The target is a DNA-binding SARP family transcriptional activator from Nonomuraea, or possibly one domain of it: MEKVSLDTSMTFAILGPLEVRRDGEVVEIAGQRLRTLLGLLVVEAGRTVPPATLMAGVWAERPPDGVANALQALVSRLRAALGKNPVRQLVVAEQAGYRLVAGPDQVDAHRFAVLAREGQARLAEGDAATAAGVLREALALWRGPALADLADREVVAAYVSATRLLRHPLRPGPHSRQARHPGPGRSAHNTLSGSLTRGS

The starting design is a 79-residue minibinder: MSFNLKKFLVKIMKIFAKAMKQLLKILIDSGNFDEAKEIFEAFLKKNPKFFEELKDDDDEEAEELEEIIEKIEKLMKKK

In silico complex, binder last:
């Protein structure tokens, strides 16, 4: 019994530039729109993402005429770029939208969140030595700013916005404008309660 | 949509900052200053602007992390 839990050869890394691997080898996902579509699906891995959310995320303020058809075409291209797995479709179409079929161990951000929570729990129990080991493992998952090639100018701005939401409004500086993806999206993922930042 | 990506980035970066603070505190409190320096320097190499932006912020987590970083920097400077 090998790899029984997921039947998966695929891993998705978003704690750094978006990277997909099949059996340890890089899978090329080229183009900003294609990578943005994949990023939206990976951050919600295992959950259905509504077509409107994907459309808004990929095209933001500039949807093309026929954006629904454009999304269908983009999903088709993503499926082709991810390549075949003979026994499973990675991006499934459902009544409510699209879903990336991936378990928690396949996405570095999910692994990181689990490890970070474990480290926090060990600290709360007074086991600093174990907490340090777990926290080292968690932090080692990071290859650079999260989603760097999608929001590489936005990683610091997004963090600053998150930590300063109520205390120090994000300045609309030209060099950090990638945080201009305001879309009407809703986070369906496990969102940190109280992820509010201090406003200034 | 970019709102979902932005919300994810906010969430994950807060978890990251807390994890980094906790590890650095453990290492400093146990006297493992060389490792704390290595971790801090590796982080800065990958995120060269991260703490510069945080220094202009009144965020509580940012302030705590800045204090830890200053402590590490002072411990590594010996004249």
């Amino acid at each position: 019994m090998e790899k029984v839990s997921l039947d998966t050869s695929m891993t998705f890394a978003i704690l750094g530039p978006l990277e997909v691997r099949r059996d340890g080898e890089v899978v090329e996902i080229a183009g900003q729109r294609l990578r943005t579509l994949l990023g939206l699906l990976v951050v919600e891995a295992g959950r259905t993402v509504p077509p409107a959310t994907l459309m808004a995320g990929v095209w933001a303020e500039r949807p093309p005429d026929g954006v629904a058809n454009a999304l269908q075409a983009l999903v088709s291209r993503l499926r082709a770029a991810l390549g075949k797995n003979p026994v499973r479709q990675l991006v499934v179409a459902e009544q409510a939208g699209y879903r990336l079929v991936a378990g928690p161990d396949q996405v570095d951000a999910h692994r990181f969140a689990v490890l970070a929570r474990e480290g926090q729990a060990r600290l709360a129990e007074g086991d600093a030595a174990t907490a340090a080991g777990v926290l080292r493992e968690a932090l080692a998952l990071w290859r650079g700013p999260a989603l760097a090639d999608l929001a590489d100018r936005e990683v610091v701005a997004a963090y600053v916005s998150a930590t300063r939401l109520l205390r120090h409004p994000l300045r609309p500086g030209p060099h950090s404008r990638q945080a201009r993806h305001p879309g009407p999206g809703r986070s369906a993922h496990n969102t940190l309660s109280g992820s509010l930042t201090r406003g200034s | 949509m970019s709102f979902n990506l932005k919300k994810f980035l906010v969430k994950i970066m807060k978890i990251f900052a807390k994890a980094m603070k906790q590890l650095l505190k453990i290492l400093i409190d146990s006297g493992n200053f060389d490792e704390a320096k290595e971790i801090f320097e590796a982080f800065l190499k990958k995120n060269p602007k991260f703490f510069e932006e945080l220094k202009d912020d009144d965020d509580e987590e940012a302030e705590e992390l800045e204090e830890i970083i200053e402590k590490i920097e002072k411990l590594m400077k010996k004249k």

At the start, the binder's first helix lies along a largely hydrophobic stretch of the target that includes Leu40, Phe112, Leu123, Leu139 and Trp142. Its second helix forms a salt bridge with target Arg136, and its third touches target Tyr159. All structures and outcomes here are computed, and none has been tested experimentally. Each mutant is compared with the baseline, the best design so far. Mutations are always in the binder, and the residues they touch are the target's.

Q: Phe16 rests on Phe112, Leu139 and Trp142, Phe50 rests on Tyr159, and Glu61 has no lasting contact. Do Phe16Leu, Phe50Thr and Glu61Pro give the target a stronger predicted partner?

A: No, an equivalent one, so the baseline stays. Leu16 lets go of Leu139, Thr50 only grazes Pro145, and Pro61 touches nothing. The binder resettles and gains contacts, including a hydrogen bond from its Lys18 to target Gln120, which may offset the lost aromatic packing.

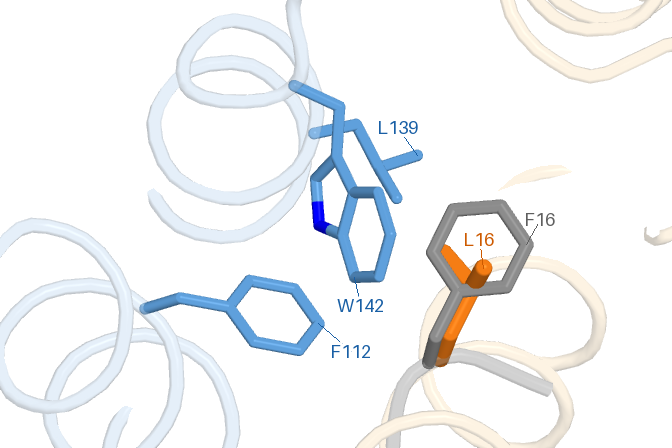
Phe16Leu beside target Phe112, Leu139 and Trp142, with the old side chain gray, the new one orange and target residues blue. In every panel, a dashed line is a polar contact in that particular model; the discussion ignores those that don't recur across predictions.

Q: Ser2 brushes Ala56 and Gly57, and Leu27 brushes Arg136. Is binding predicted to improve with Ser2Thr and Leu27Tyr?

A: No, it stays about the same. Thr2 meets Leu40 and Gly57, while Tyr27 lies against Ala132 and hydrogen-bonds to Arg136. These added contacts bring no clear gain, and neither mutation is kept.

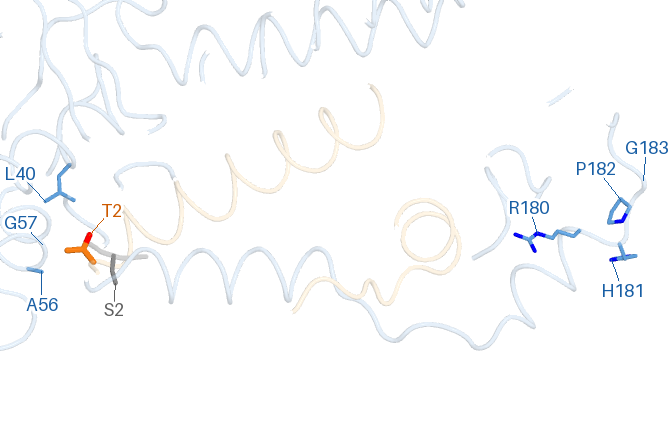
Ser2Thr near target Leu40, Ala56 and Gly57.

Q: Met1 grazes Ala56 and Gly57, and Phe16 still sits on Phe112, Leu139 and Trp142. Before we order Met1Ser with Phe16Gln, is the pair expected to hurt binding?

A: No, it is predicted to help, and this mutant becomes the baseline. Ser1 skims Thr53, and Gln16 keeps only Trp142. The binder shifts, bringing its Ala19 against target Leu139. A slimmer side chain at 16 may let the helix seat differently, though either mutation could be responsible.

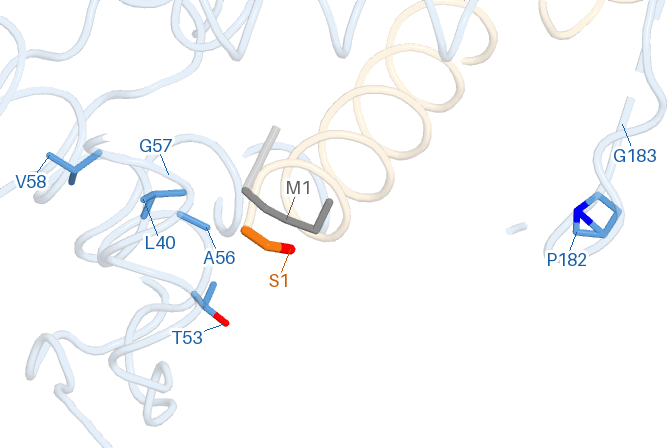
Met1Ser near target Thr53, Ala56 and Gly57.

Q: Glu53, Glu61 and Glu63 have no regular partners on the target. Are Glu53Gln, Glu61Gln and Glu63Lys a good idea or a bad one?

A: Neither, as predicted binding holds steady. The replacements also make no lasting contact, although binder Asp56 now reaches target Arg167. Charge at these positions seems to matter little in this arrangement, and the baseline stands.

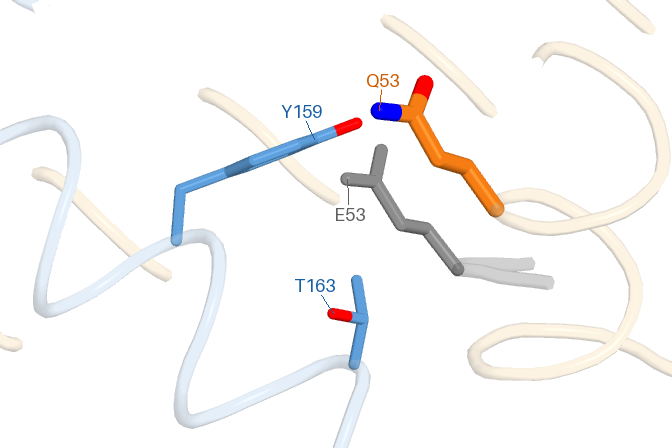
Glu53Gln with target Tyr159 and Thr163.

Q: Met13 is now clear of the target, while Glu35 forms the salt bridge with Arg136. Do Met13Leu and Glu35Trp make a stronger predicted partner?

A: No, a weaker one is predicted, and we discard it. Leu13 touches nothing, and Trp35 lies against Arg136 but cannot pair with its charge. That is a plausible cause, along with binder Leu23 slipping off target Leu139.

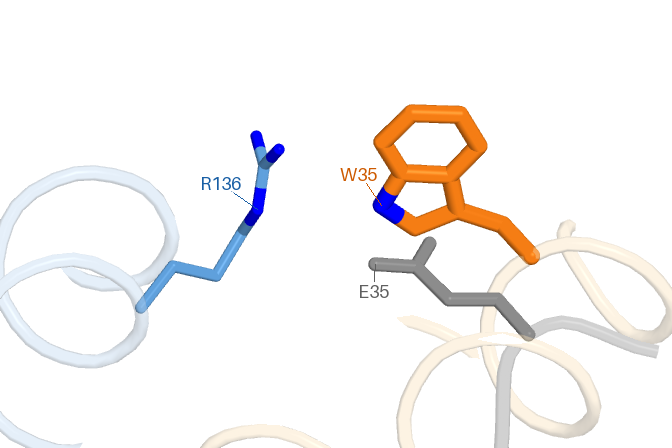
Glu35Trp beside target Arg136.

Q: Leu23 nestles among Ala132, Leu135, Arg136 and Leu139, and Glu53 is free. Does the binder do better with Leu23Pro and Glu53Asp?

A: No, it is predicted to do far worse, and no reliable bound arrangement emerges. Proline is the likely culprit, since it removes a well-embedded leucine and breaks the helix's backbone hydrogen bonding. Both mutations are dropped.

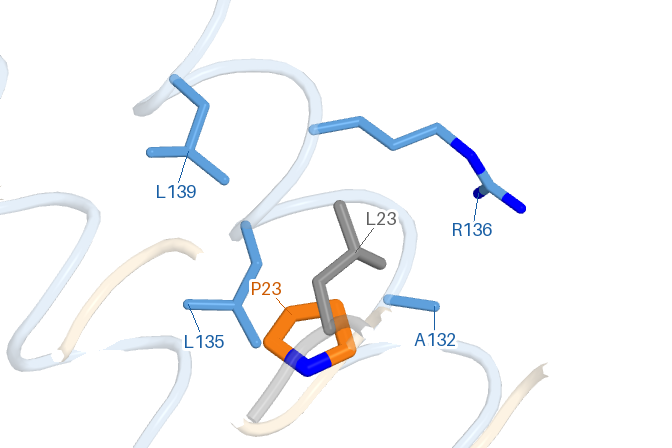
Leu23Pro, laid onto the earlier design's pose, with target Ala132, Leu135, Arg136 and Leu139.

Q: Lys6 grazes Ala158, Ile12 lies on Phe112 and Trp142, and Asp58 has no partner. Would Lys6Met, Ile12Gln and Asp58Glu hurt binding?

A: No, the prediction is that they help, and all three enter the baseline. Met6 settles on Val155, Val156 and Tyr159, Gln12 keeps Trp142, and Glu58 forms a salt bridge with Arg164. As the binder moves, its Phe3, Val10 and Glu53 reach target Tyr159, Val160 and Arg153, respectively. Methionine plausibly suits this greasy patch better than lysine, and glutamate reaches farther than aspartate, but their contributions cannot be separated.

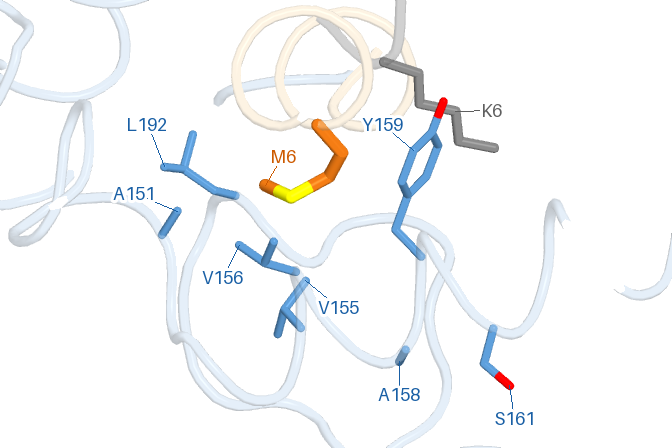
Lys6Met among target Val155, Val156, Ala158 and Tyr159.

Q: Phe3 leans on Tyr159, Ile15 leans on Phe112, and Asp57 skims Val160 and Arg167. Are Phe3Tyr, Ile15Glu and Asp57Ala good or bad for binding?

A: Bad, as predicted binding drops, so the baseline holds. Tyr3 and Ala57 make no lasting contact, and binder Asp56 loses target Ser161 and Arg164. Glu15 still meets Phe112, but a charge probably suits that ring poorly.

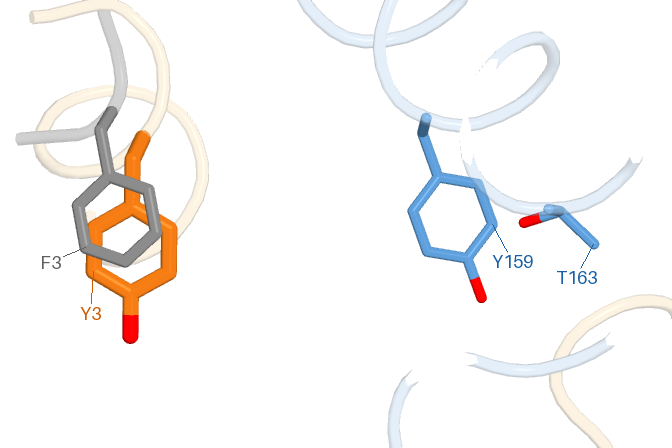
Phe3Tyr near target Tyr159 and Thr163.

Q: Start again from Phe3 on Tyr159, and add Phe51, which is off the interface. Are Phe3Tyr and Phe51Ile expected to yield a stronger partner?

A: No, the computed partner is weaker and is set aside. Tyr3 keeps Tyr159 this time, and Ile51 touches nothing. However, binder Glu53 loses packing on target Arg153, and binder Asp56 leaves target Ser161. Shrinking Phe51 may unsettle the third helix, though Tyr3, common to both of these mutants, could also contribute.

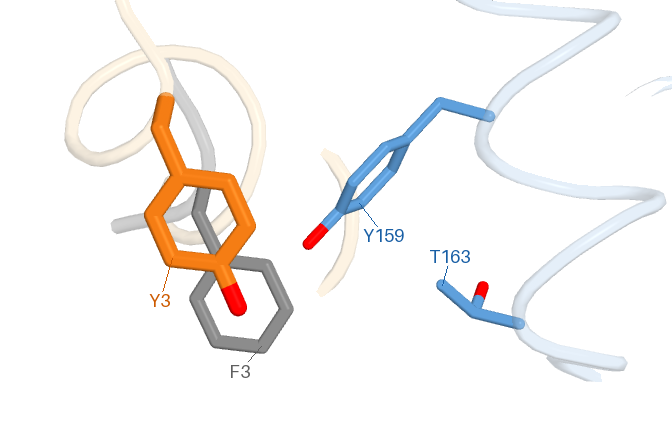
Phe3Tyr beside target Tyr159 and Thr163.

Q: Met20 contacts Leu139, while Ser2 and Asp29 contact nothing. Is modelled binding better with Ser2Leu, Met20Leu and Asp29Gly?

A: No, it is predicted to be worse, so none is kept. Leu20 retains Leu139 and the other two remain free, leaving the result unexplained by contacts. Glycine may destabilize the first helix.

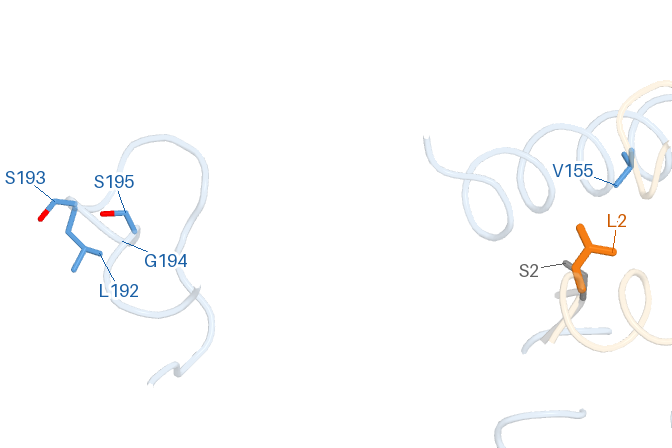
Ser2Leu with target Val155, Leu192 and Ser193.

Q: Glu53 forms a salt bridge with Arg153. Asp56 lies against Val160, Ser161 and Arg164 and hydrogen-bonds to the serine. Would ordering Glu53Ser with Asp56Glu cost us binding?

A: Yes, predicted binding suffers, and we keep the baseline. Ser53 touches nothing, Glu56 merely brushes Arg167, and the binder's first helix loses contacts with target Val156, Tyr159 and Val160. Serine cannot replace the charge, and glutamate may be too long for aspartate's niche.

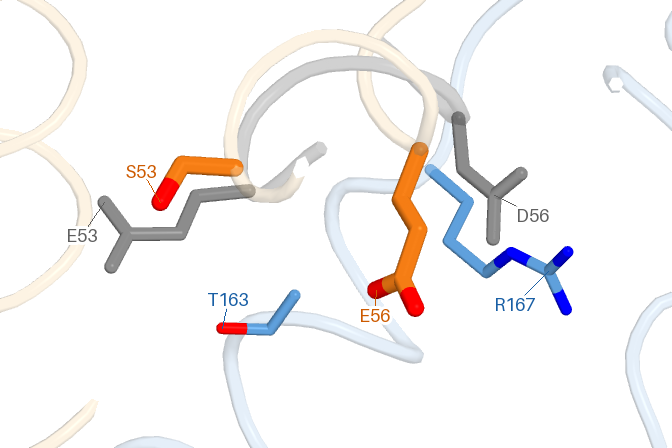
Asp56Glu and Glu53Ser, with the old binder laid onto the new pose, and target Thr163 and Arg167.

Q: Met13 lightly touches Trp142, Arg153 and Val156, Gln16 rests on Trp142, and Glu53 pairs with Arg153. Are Met13Gly, Gln16Phe and Glu53Ala a good idea?

A: A bad one, with a large predicted drop, and it goes no further. Phe16 regains Phe112 and Leu139, but Gly13 and Ala53 touch nothing, and binder Met6 leaves target Val155 and Val156. The lost salt bridge and a glycine in mid-helix probably outweigh any recovered packing.

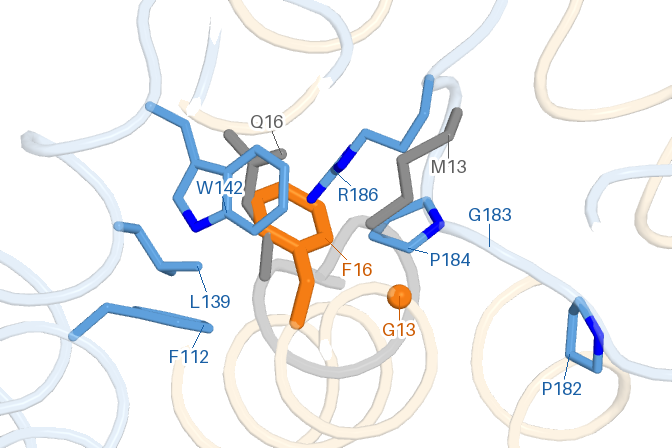
Gln16Phe and Met13Gly with target Phe112, Leu139 and Trp142.

Q: Asp57 skims Val160 and Arg167, and Glu66 has no partner. Do Asp57Ser and Glu66Asp give the target a stronger predicted partner?

A: No, an equivalent one by prediction, so nothing is carried forward. Ser57 makes a backbone hydrogen bond with Arg167, and Asp66 grazes Arg186, Thr191 and Leu192. Binder Glu58 also picks up target Arg167 and His168. Such polar contacts may do little more than replace bonds to water.

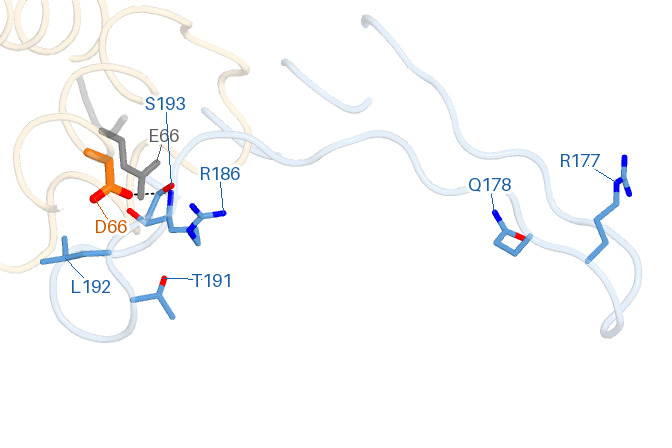
Glu66Asp near target Arg186, Thr191 and Leu192.

Q: Leu5 sits on Leu40, and Lys7 brushes Tyr159. Does computed binding improve with Leu5Phe and Lys7Glu?

A: No, it is modelled as worse, and the baseline remains. Phe5 spreads across Leu40, Val43 and Leu147, while Glu7 still brushes Tyr159. The contacts do not explain the decline, which could reflect the ring's bulk or the charge reversal.

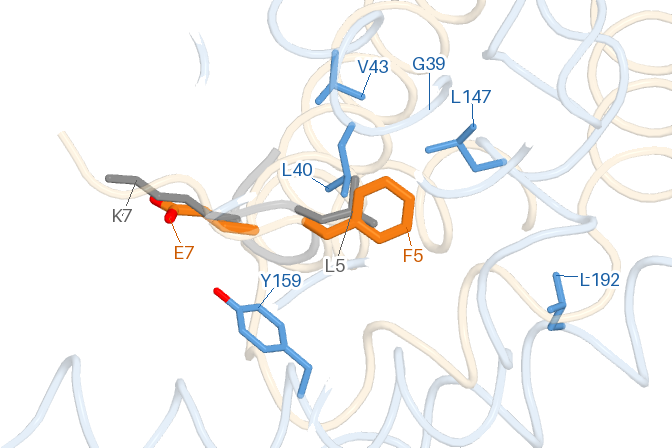
Leu5Phe and Lys7Glu with target Leu40, Val43, Leu147 and Tyr159.

Q: Met13 skims Trp142, Arg153 and Val156, and Glu53 holds Arg153. Do Met13Gln and Glu53Pro harm binding?

A: Yes, binding is expected to suffer, so we pass. Gln13 still skims Trp142 and Arg153, while Pro53 trades the salt bridge for contact with Val156. Binder Asp56 also loses packing on target Ser161. The missing charge and proline's strain on the third helix are both plausible causes.

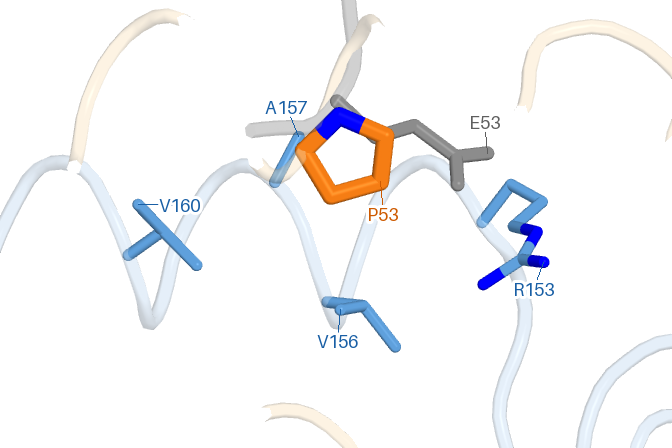
Glu53Pro with target Arg153, Val156 and Val160.

Q: Lys7 grazes Tyr159, Gln16 lies on Trp142, and Glu53 pairs with Arg153. Are Lys7Pro, Gln16Lys and Glu53Val good or bad?

A: Bad, as predicted affinity falls steeply, and the baseline is unchanged. Pro7 touches nothing, Lys16 keeps Trp142, and Val53 meets Val160 instead of Arg153. The binder shifts, losing contacts with target Leu139 and Tyr159. A distorted first helix probably compounds the loss of the salt bridge.

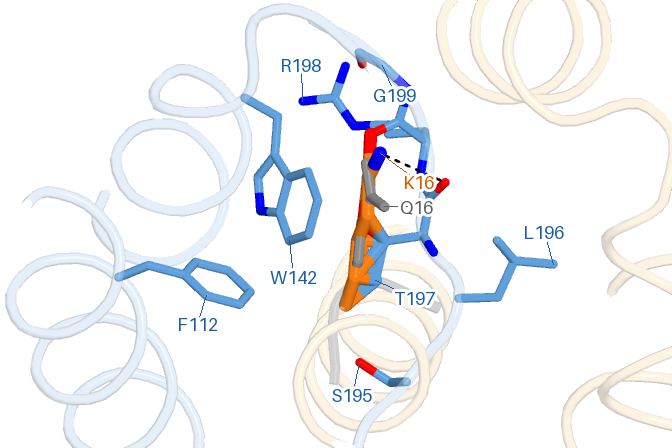
Gln16Lys beside target Phe112 and Trp142.

The best design carries Met1Ser, Lys6Met, Ile12Gln, Phe16Gln and Asp58Glu, and is predicted to bind far better than the start: SSFNLMKFLVKQMKIQAKAMKQLLKILIDSGNFDEAKEIFEAFLKKNPKFFEELKDDEDEEAEELEEIIEKIEKLMKKK

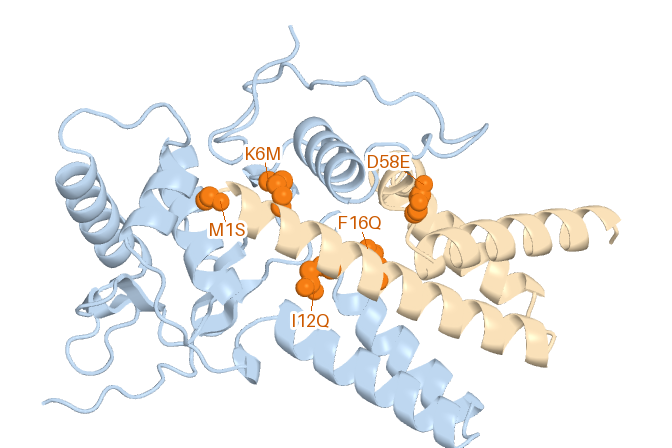
The final complex, with the target pale blue, the binder pale orange and side chains that differ from the start as orange spheres.

The predictions favor an unbroken first helix with a mostly hydrophobic face. Binder Phe3, Met6 and Val10 cover the target patch of Val155, Val156, Tyr159 and Val160, while binder Leu5, Phe8 and Leu9 meet target Leu40, Val43 and Leu147. Farther along, binder Ile15, Ala19, Met20, Leu23 and Ile26 span target Phe112, Leu139, Ala132 and Leu123. Beside target Trp142, neutral, polar glutamines serve at binder positions 12 and 16.

Around this face, the predictions favor acids that meet the target's arginines: binder Glu35 with Arg136, Glu53 with Arg153, Glu58 with Arg164, and the shorter Asp56 by Ser161 and Arg164. They argue against removing those acids once they are paired, putting proline or glycine inside the contacting helices, and assuming that more contacts mean tighter predicted binding. Because every mutant combines mutations, each single-residue preference remains an inference.